Reshaping a nanobody against the AbiEii toxin

The target was AbiEii, a nucleotidyl transferase toxin from a type IV toxin–antitoxin system of Actinomycetes.

Target sequence, possibly a single domain of the protein: MDPLHEQAVKIGLAATQRFGFALAGGYAVQAHGFLTRRSEDVDLFTSTGGDFDAAVVAALEAYRQAGLTAETTMVNPGFARLLLTDADGHSVRVEMGVDWRAHPPVTLEIGPVLHPDDTVGNKVAALYSRAEVRDFVDVNAVLRSGRYSADDLTRLAANADPGFDTGMFSVALSALDRIPDQAIAYHGLSESEIDRLRGRFREWDESLSSRERPDGV

The binder was a nanobody with this starting sequence: QVQLQESGGGLVQAGGSLRLSCAASGQTSSIANMGWFRQAPGKEREFVALIFLSTGITYYADSVQGRFTISRDNAETTVYLQMNSLKPEDTAVYYCAARSSGPYSRAESKYYWGQGTQVTVSS

Structure prediction before any mutation:
Amino acid sequence: MDPLHEQAVKIGLAATQRFGFALAGGYAVQAHGFLTRRSEDVDLFTSTGGDFDAAVVAALEAYRQAGLTAETTMVNPGFARLLLTDADGHSVRVEMGVDWRAHPPVTLEIGPVLHPDDTVGNKVAALYSRAEVRDFVDVNAVLRSGRYSADDLTRLAANADPGFDTGMFSVALSALDRIPDQAIAYHGLSESEIDRLRGRFREWDESLSSRERPDGV
Amino acid sequence: QVQLQESGGGLVQAGGSLRLSCAASGQTSSIANMGWFRQAPGKEREFVALIFLSTGITYYADSVQGRFTISRDNAETTVYLQMNSLKPEDTAVYYCAARSSGPYSRAESKYYWGQGTQVTVSS
Repeated sequence: MDPLHEQAVKIGLAATQRFGFALAGGYAVQAHGFLTRRSEDVDLFTSTGGDFDAAVVAALEAYRQAGLTAETTMVNPGFARLLLTDADGHSVRVEMGVDWRAHPPVTLEIGPVLHPDDTVGNKVAALYSRAEVRDFVDVNAVLRSGRYSADDLTRLAANADPGFDTGMFSVALSALDRIPDQAIAYHGLSESEIDRLRGRFREWDESLSSRERPDGV
Repeated sequence: QVQLQESGGGLVQAGGSLRLSCAASGQTSSIANMGWFRQAPGKEREFVALIFLSTGITYYADSVQGRFTISRDNAETTVYLQMNSLKPEDTAVYYCAARSSGPYSRAESKYYWGQGTQVTVSS
């Protein structure tokens, strides 16, 4: 992990522990060993919003006491984006948010981390909503790990999303047919790895079509 | 919050055409996809068409493939449904839907629905 990003995670989690924050997003996926890639953002999420503004203030104060420049660049109900800058001029975005979770966080060496089920469920939800190349690459890494079946991932995403519809998810999976191999190769996959990725998602989509096609929810 | 406003419904003879519009307002930057659903009396709501906003990729229900086209205005968060070769079976209330994305959008990662616009296709 980038040293500034690791500092941002450790300080942020320590400052917001009493507010129930845990590491989420790309670095939570990495912390659980599904893939290794640098994330652009540090994501810190809690399941309770009542003290959210106080948690943001606590994080800003802790970052400043550690010698970082820390400022909010976006504030919405239950969400804040911070920009941290170190003395060398390196910067990182920290996103703080309120988000639903099924399980309490697990404690790893870096601090509280979103439970693996919630971490992978969030990745499937991102694929469902956006159907972008990196969403397929990330969910493929989870499938390739053998730690979650396609049925497990469908269940986890459905549990996390009151609007989840299996037929609409099949539509999102079908978006992969419109993504050229070059776009996937950009993320470091070989030609044979791309073929296996397409096979995994095709098999998943076929398993969904043993149910009726999208009928609206 | 996102609000959706449909327009363009009406009465048309079989074989005719209609164009539906759906304008989104509010926190539209979080919208990841938009689409159309329809509900005939006594039936469940069914999917019609979807567009993913970042890629422009479109999908259609089998029953409308080749007859309906979803599109959008890049300058504004508005989607359109061009409905050609209309059949009496297309008679329904048509609902616009939008879905938010991203980790912070989990509190907003749900479908937003318009009030619906009636389409009636006479034989």

Residues are numbered sequentially along each chain, without an antibody numbering scheme. The site on the target included helical surfaces at A125–R130 and M168–R178, loops bearing E132 and D161, and a strand leading to W100. The nanobody's CDR1 and CDR3 loops met the target around S129, its CDR2 reached from target E132 to R178, and its framework residues F37 and F47 lay against target M168.

All structures were predicted, and all effects came from comparing computed interface scores, with nothing measured. Each candidate was built on the template, the best design up to that point, and compared with it.

The first candidate was N33→S + R99→N. In CDR1, N33 had hydrogen-bonded to the backbone of target S129. In CDR3, R99 had rested on target Y128 and S129, hydrogen-bonded to S129 and formed a salt bridge with D161. The pair scored far below the template, and no reliable binding pose emerged. Both side chains had become shorter and may have lost their reach, although their effects could not be separated.

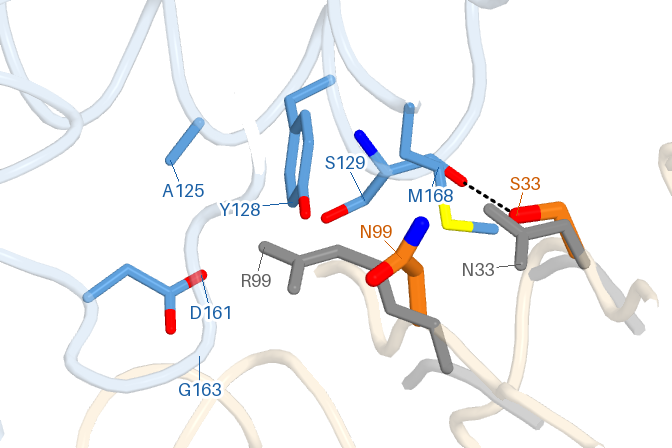
N33→S + R99→N near target Y128, S129 and D161, with old side chains in gray, new ones in orange and target residues in blue. Here and below, any dashes link polar atoms that lie close in one sampled model; the text follows the consensus of the predictions, so the two can differ.

R99→Y changed only the arginine that spanned target Y128, S129 and D161. It underperformed the template in silico. Tyrosine still lay against Y128 and S129 and hydrogen-bonded to D161, but the salt bridge and the bond to S129 were gone. A rigid ring may have fitted this space less well than a flexible chain.

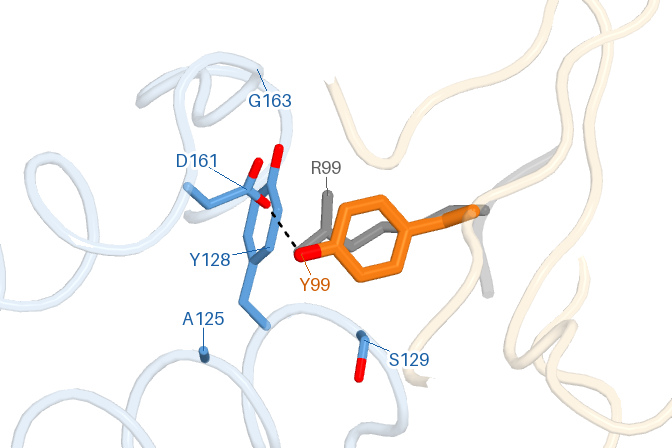
R99→Y with target Y128, S129 and D161.

Y111→W enlarged a CDR3 ring that had only grazed target Y128, G163 and M168. This candidate scored above the template and replaced it. Tryptophan settled against G163 and hydrogen-bonded to its backbone. Glycine leaves its backbone exposed, which probably suited a broad ring carrying an NH donor.

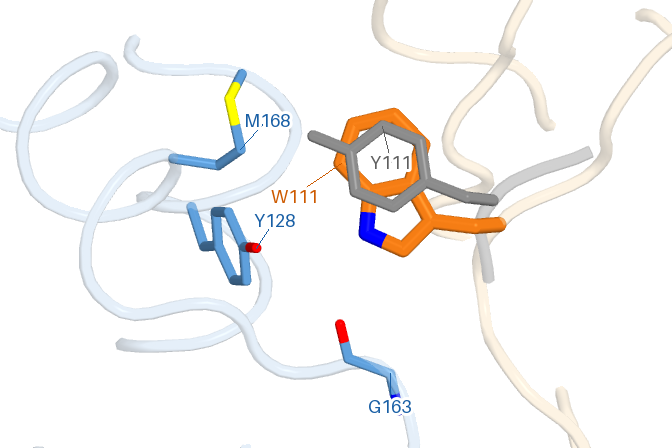
Y111→W with target Y128, G163 and M168.

In A32→S + K110→R, the CDR1 alanine had nestled against target S129 and R130, while the CDR3 lysine had no lasting contact. The result was far inferior by the score, and the binder could not be placed with confidence. A hydroxyl may have been unwelcome in the close fit at position 32, but neither change was tested alone.

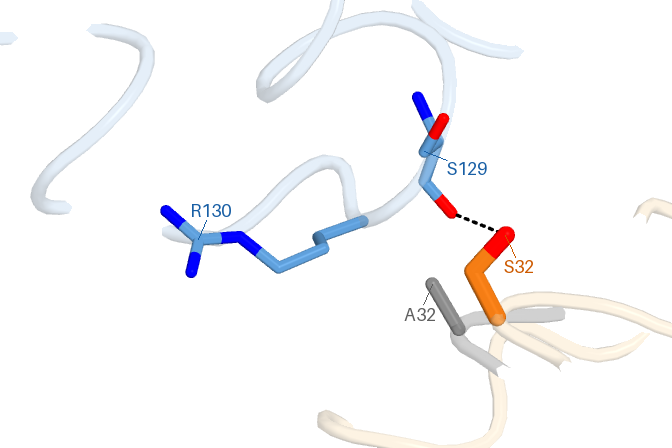
A32→S with target S129 and R130.

R99→M put an uncharged chain in place of the arginine that bonded to target S129 and D161. It scored about level with the template, which was retained. Methionine lay along target Y128 and S129 without either polar bond, and binder P103 lost contact with target F79. The salt bridge thus appeared dispensable here. Taken with the tyrosine result, this suggested that a long, flexible shape mattered more than charge.

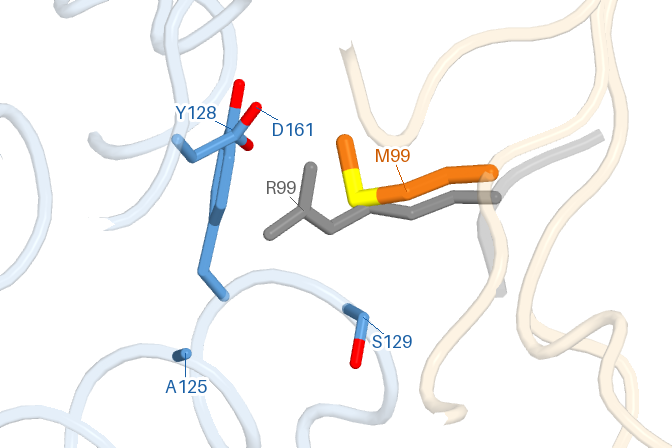
R99→M with target Y128, S129 and D161.

L50→F + S54→K altered two CDR2 residues. L50 had touched target M168, and S54 had hydrogen-bonded to target E132. The candidate underperformed by a wide margin. Phenylalanine still met M168 and lysine formed a salt bridge with E132, so the contacts did not explain the loss. Either larger side chain might have crowded the interface.

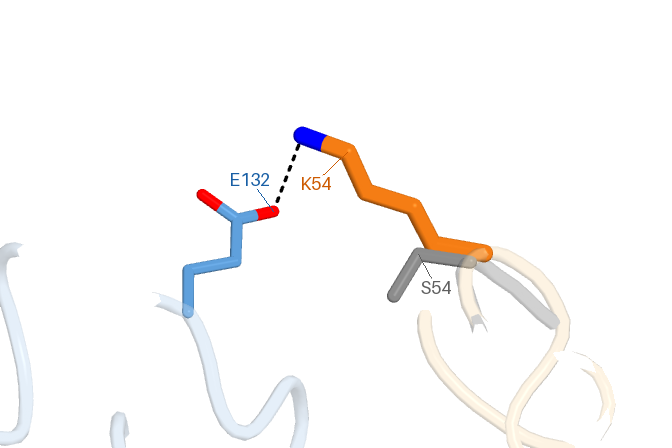
S54→K with target E132, the old binder overlaid on the new pose.

The next candidate was R99→A + K110→R + W111→R. R99 had engaged target Y128, S129 and D161, W111 had bonded to target G163, and K110 had no stable partner. It scored far below the template and yielded no dependable pose. Removing both the long chain at 99 and the ring at 111 plausibly left CDR3 with too little support.

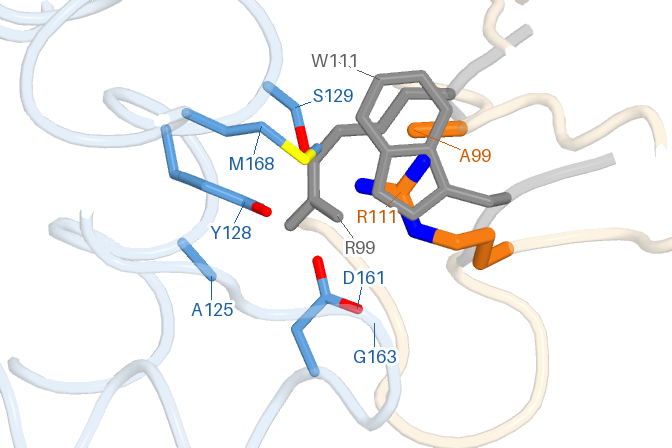
R99→A + W111→R with target Y128, S129, D161 and G163.

P103→R + Y104→R + K110→R placed three arginines in CDR3. P103 had rested on target F79, Y104 had brushed target V98 and D99, and K110 had made no regular contact. The combination outperformed the template in silico and was carried forward. The new contacts were faint: R103 lay near target D43, F45 and V98, R104 near V98 and D99, and R110 near G163. Binder T58 also lost its backbone bond to target R178. These contacts hardly accounted for the gain, though added positive charge may have suited the nearby aspartates.

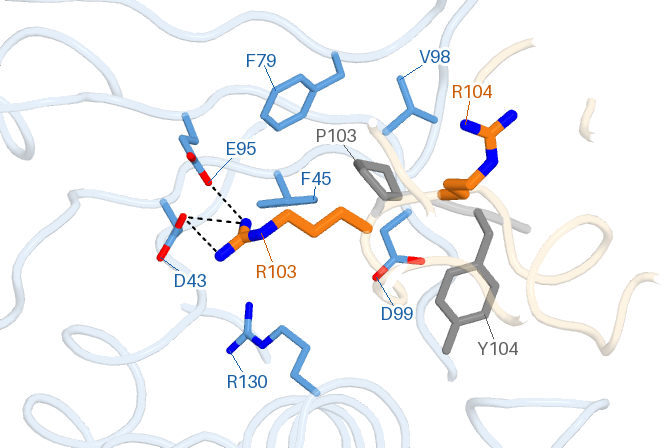
P103→R + Y104→R with target D43, F45, F79, V98 and D99.

In L50→R + S100→T, the leucine had leaned on target M168, and the CDR3 serine had lightly touched target S129. This candidate was much inferior by the score, with no trustworthy pose. Like the earlier phenylalanine, arginine may have been too large beside M168, and it also brought charge to a nonpolar patch. Both, however, had come with a second change.

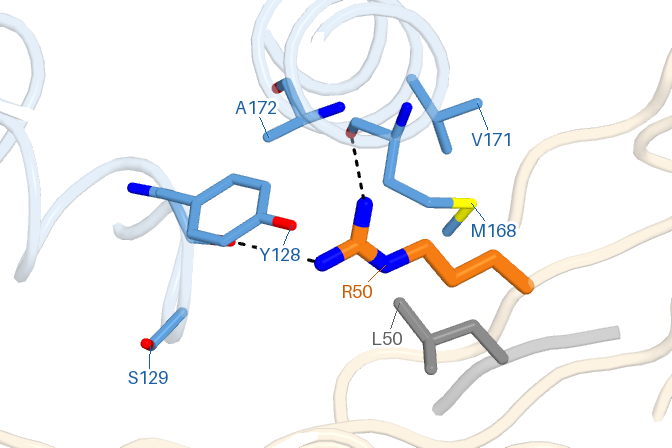
L50→R with target M168, V171 and A172.

A32→Q + R106→M + S109→F involved CDR1 and CDR3. A32 had adjoined target S129 and R130. R106 had lain on target W100 and P162 and bonded to the backbone of N159, while S109 had touched target D161 and shared a backbone hydrogen bond with G163. The candidate scored far lower than the template, and its placement was uncertain. Bulk at either of the small, close-fitting positions could have been responsible.

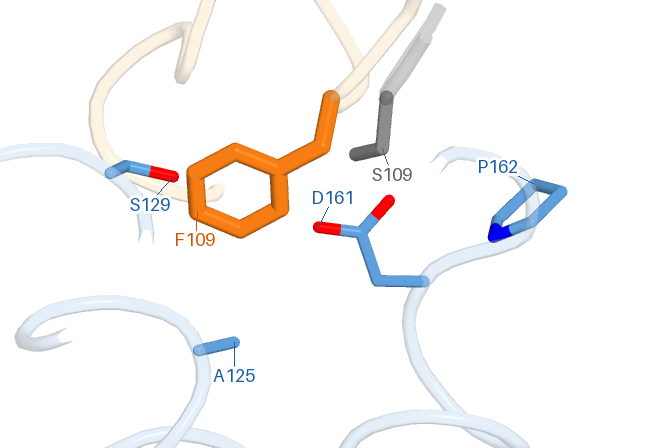
S109→F with target D161 and P162.

T55→S + I57→L + R99→A came next. In CDR2, T55 had skimmed target A131 and E132, and I57 had rested on target A175 and R178. R99 had held target Y128, S129 and D161. The candidate underperformed heavily, and the pose shifted. S55 had no stable contact, L57 only grazed R178, and A99 touched just S129. The binder gained backbone bonds from T58 to target R178 and from R104 to target W100, but its F47, Y59 and R106 left target M168, V171 and W100, respectively. Shortening residue 99 may have let the binder slide, although the CDR2 changes could have contributed.

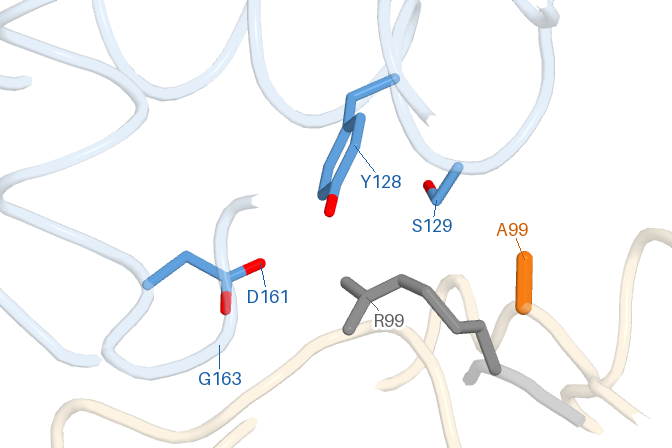
R99→A with target Y128, S129 and D161.

In S54→T + S101→I + W111→I, S54 had bonded to target E132, and S101 in CDR3 had barely reached target S129 and R130. W111 by then hydrogen-bonded to target Y128 and G163 and lay against G163, M168 and V217. The design scored well below the template and gave no credible pose. Isoleucine could supply neither the broad face nor the donor of tryptophan, a likely but unisolated cause.

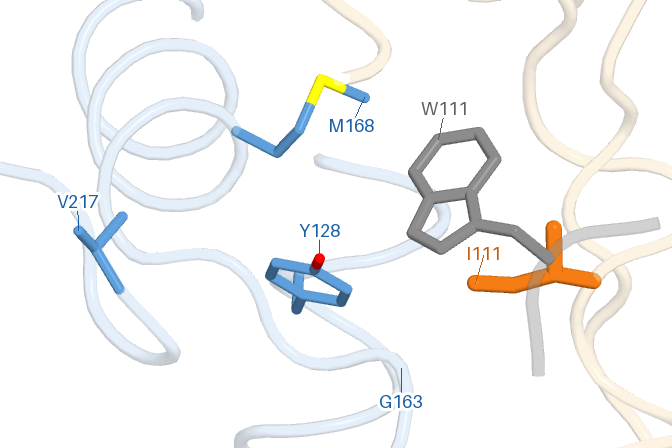
W111→I with target Y128, G163, M168 and V217.

S101→L + R106→K changed the serine at the edge of target S129 and R130, together with the arginine that met target W100, N159 and P162. The pair was superior by the score and became the template. Leucine spread across target A125, A126, S129 and R130, whereas lysine only brushed W100. Binder T58 regained its bond to target R178, and Y59 bonded to the backbone of target S174 and A175. Binder I57 left A175, and S109 left target D161 and G163. Leucine probably filled open space over the two alanines, though the gain belonged to the pair. Isoleucine, tried there among other changes, branches closer to the backbone and may have fitted differently.

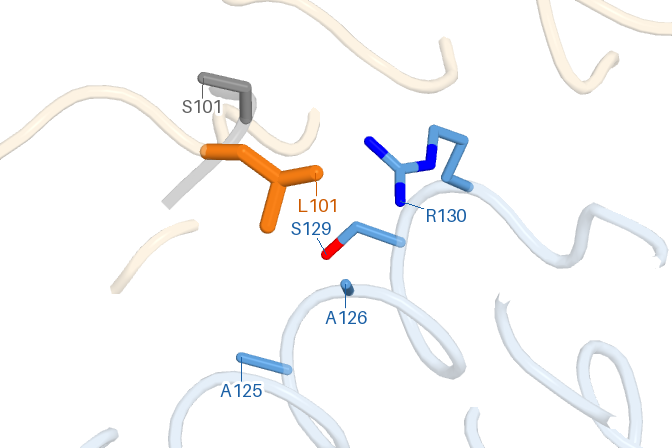
S101→L with target A125, A126, S129 and R130.

A32→T + N33→I + T58→P replaced the alanine against target S129 and R130, the asparagine bonded to S129, and the CDR2 threonine whose backbone bonded to target R178. It scored far below the template. T32 kept only S129, I33 made glancing contact with target Y128 and S129, and P58 had no lasting partner. Binder F47 moved from target M168 to V171, and L101 lost target A125. The loss of both hydrogen bonds offered a likely explanation.

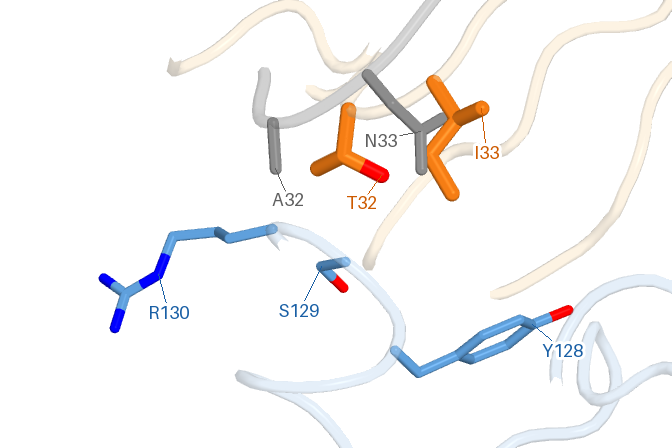
A32→T + N33→I with target Y128, S129 and R130.

A107→D introduced a charge where a CDR3 alanine had sat against target W100. The change was inferior by the score. Aspartate left W100 and only grazed target P162, while binder K106 moved onto W100 and Y59 lost target R178. A carboxylate was probably a poor substitute for a methyl group against the aromatic ring.

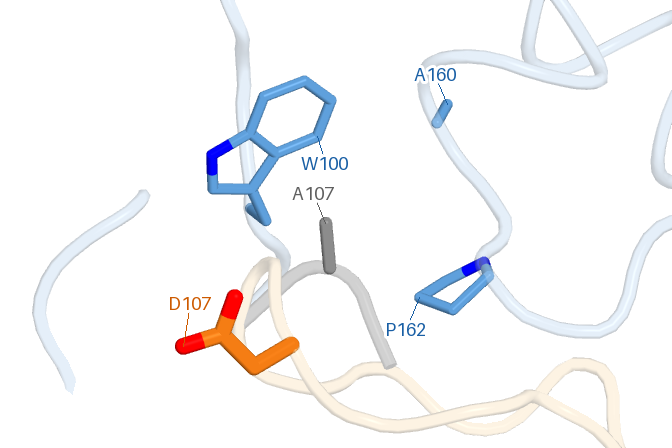
A107→D with target W100, A160 and P162.

N33→P altered only the asparagine that hydrogen-bonded to the backbone of target S129. It underperformed sharply in silico. Proline touched S129 but could not donate the bond, and binder Y59, L101 and R103 lost target R178, A125 and F79, respectively. Serine and isoleucine at this position had also appeared in poor candidates, which suggested that the amide helped seat the binder. Proline may additionally have strained CDR1.

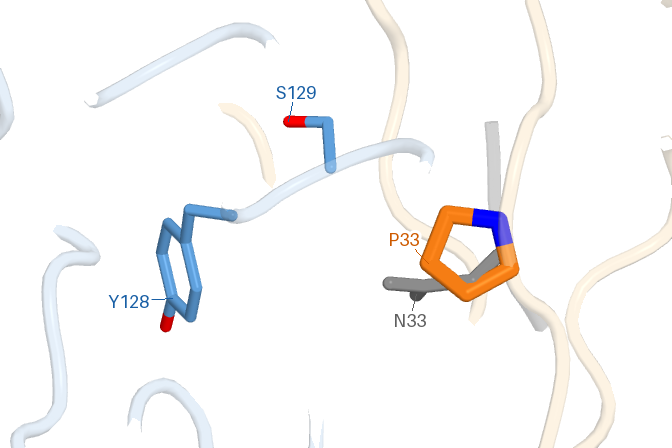
N33→P with target Y128 and S129.

F52→Y added a hydroxyl to the CDR2 ring lying among target S129, R130, A131 and A172. The candidate scored much the same as the template and was not adopted. Tyrosine kept the first three contacts and exchanged packing on A172 for a hydrogen bond to its backbone. That bond may only have repaid the cost of removing water from the hydroxyl.

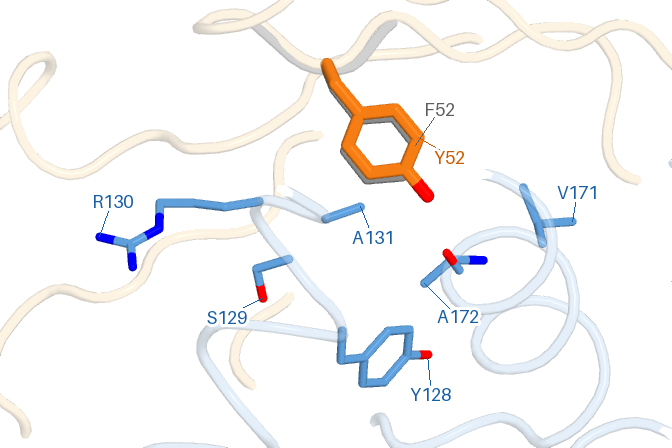
F52→Y with target S129, R130, A131 and A172.

R104→Y restored the original CDR3 tyrosine. In the template, R104 had used its backbone to hydrogen-bond to target D99 and W100, and had also bonded to the backbone of A160. The reversion was far inferior by the score. Tyrosine instead lay against target G78 and V98 and bonded to the G78 backbone. Binder R103 picked up a backbone bond to D99, but Y59 lost its backbone partners at target S174 and A175. This single change supported a role for R104 in the earlier triple change, probably through reaching A160 and holding the loop along the target strand.

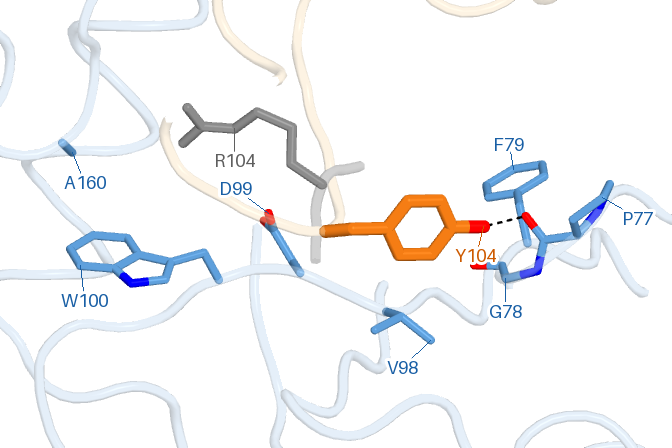
R104→Y with target G78, V98, D99, W100 and A160.

The best design overall carried S101→L + P103→R + Y104→R + R106→K + K110→R + Y111→W, all in CDR3. It scored far above the starting nanobody, and its interface was predicted with confidence.

Final sequence: QVQLQESGGGLVQAGGSLRLSCAASGQTSSIANMGWFRQAPGKEREFVALIFLSTGITYYADSVQGRFTISRDNAETTVYLQMNSLKPEDTAVYYCAARSLGRRSKAESRWYWGQGTQVTVSS

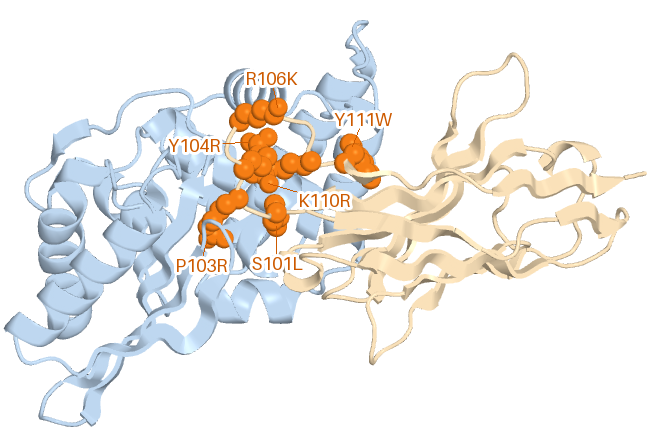
The final complex, with the target in pale blue, the binder in pale orange and side chains that differ from the start as orange spheres.

The predictions favored a binder that enclosed the target helix around S129, with asparagine at 33 bonding to its backbone, an aromatic ring at 52, a long flexible arginine or methionine at 99, and leucine at 101 covering target A125 and A126. They favored tryptophan at 111 against target G163, arginine at 104 beside target D99, W100 and A160, and alanine at 107 on W100. Arginines at 103 and 110 accompanied a gain but were never tested alone. Binder F37, F47 and L50 covered target M168, while S54 met E132 and binder residues 57–59 followed the helix toward R178.

The predictions argued most directly against proline at 33, tyrosine at 99 or 104, and aspartate at 107. Combined changes gave weaker warnings against enlarging binder positions 32, 50, 54 and 109, shortening 99, or removing the ring at 111. A new salt bridge or hydrogen bond did not by itself ensure better predicted binding, and a close fit to the target's surface and exposed backbone appeared to be the better guide.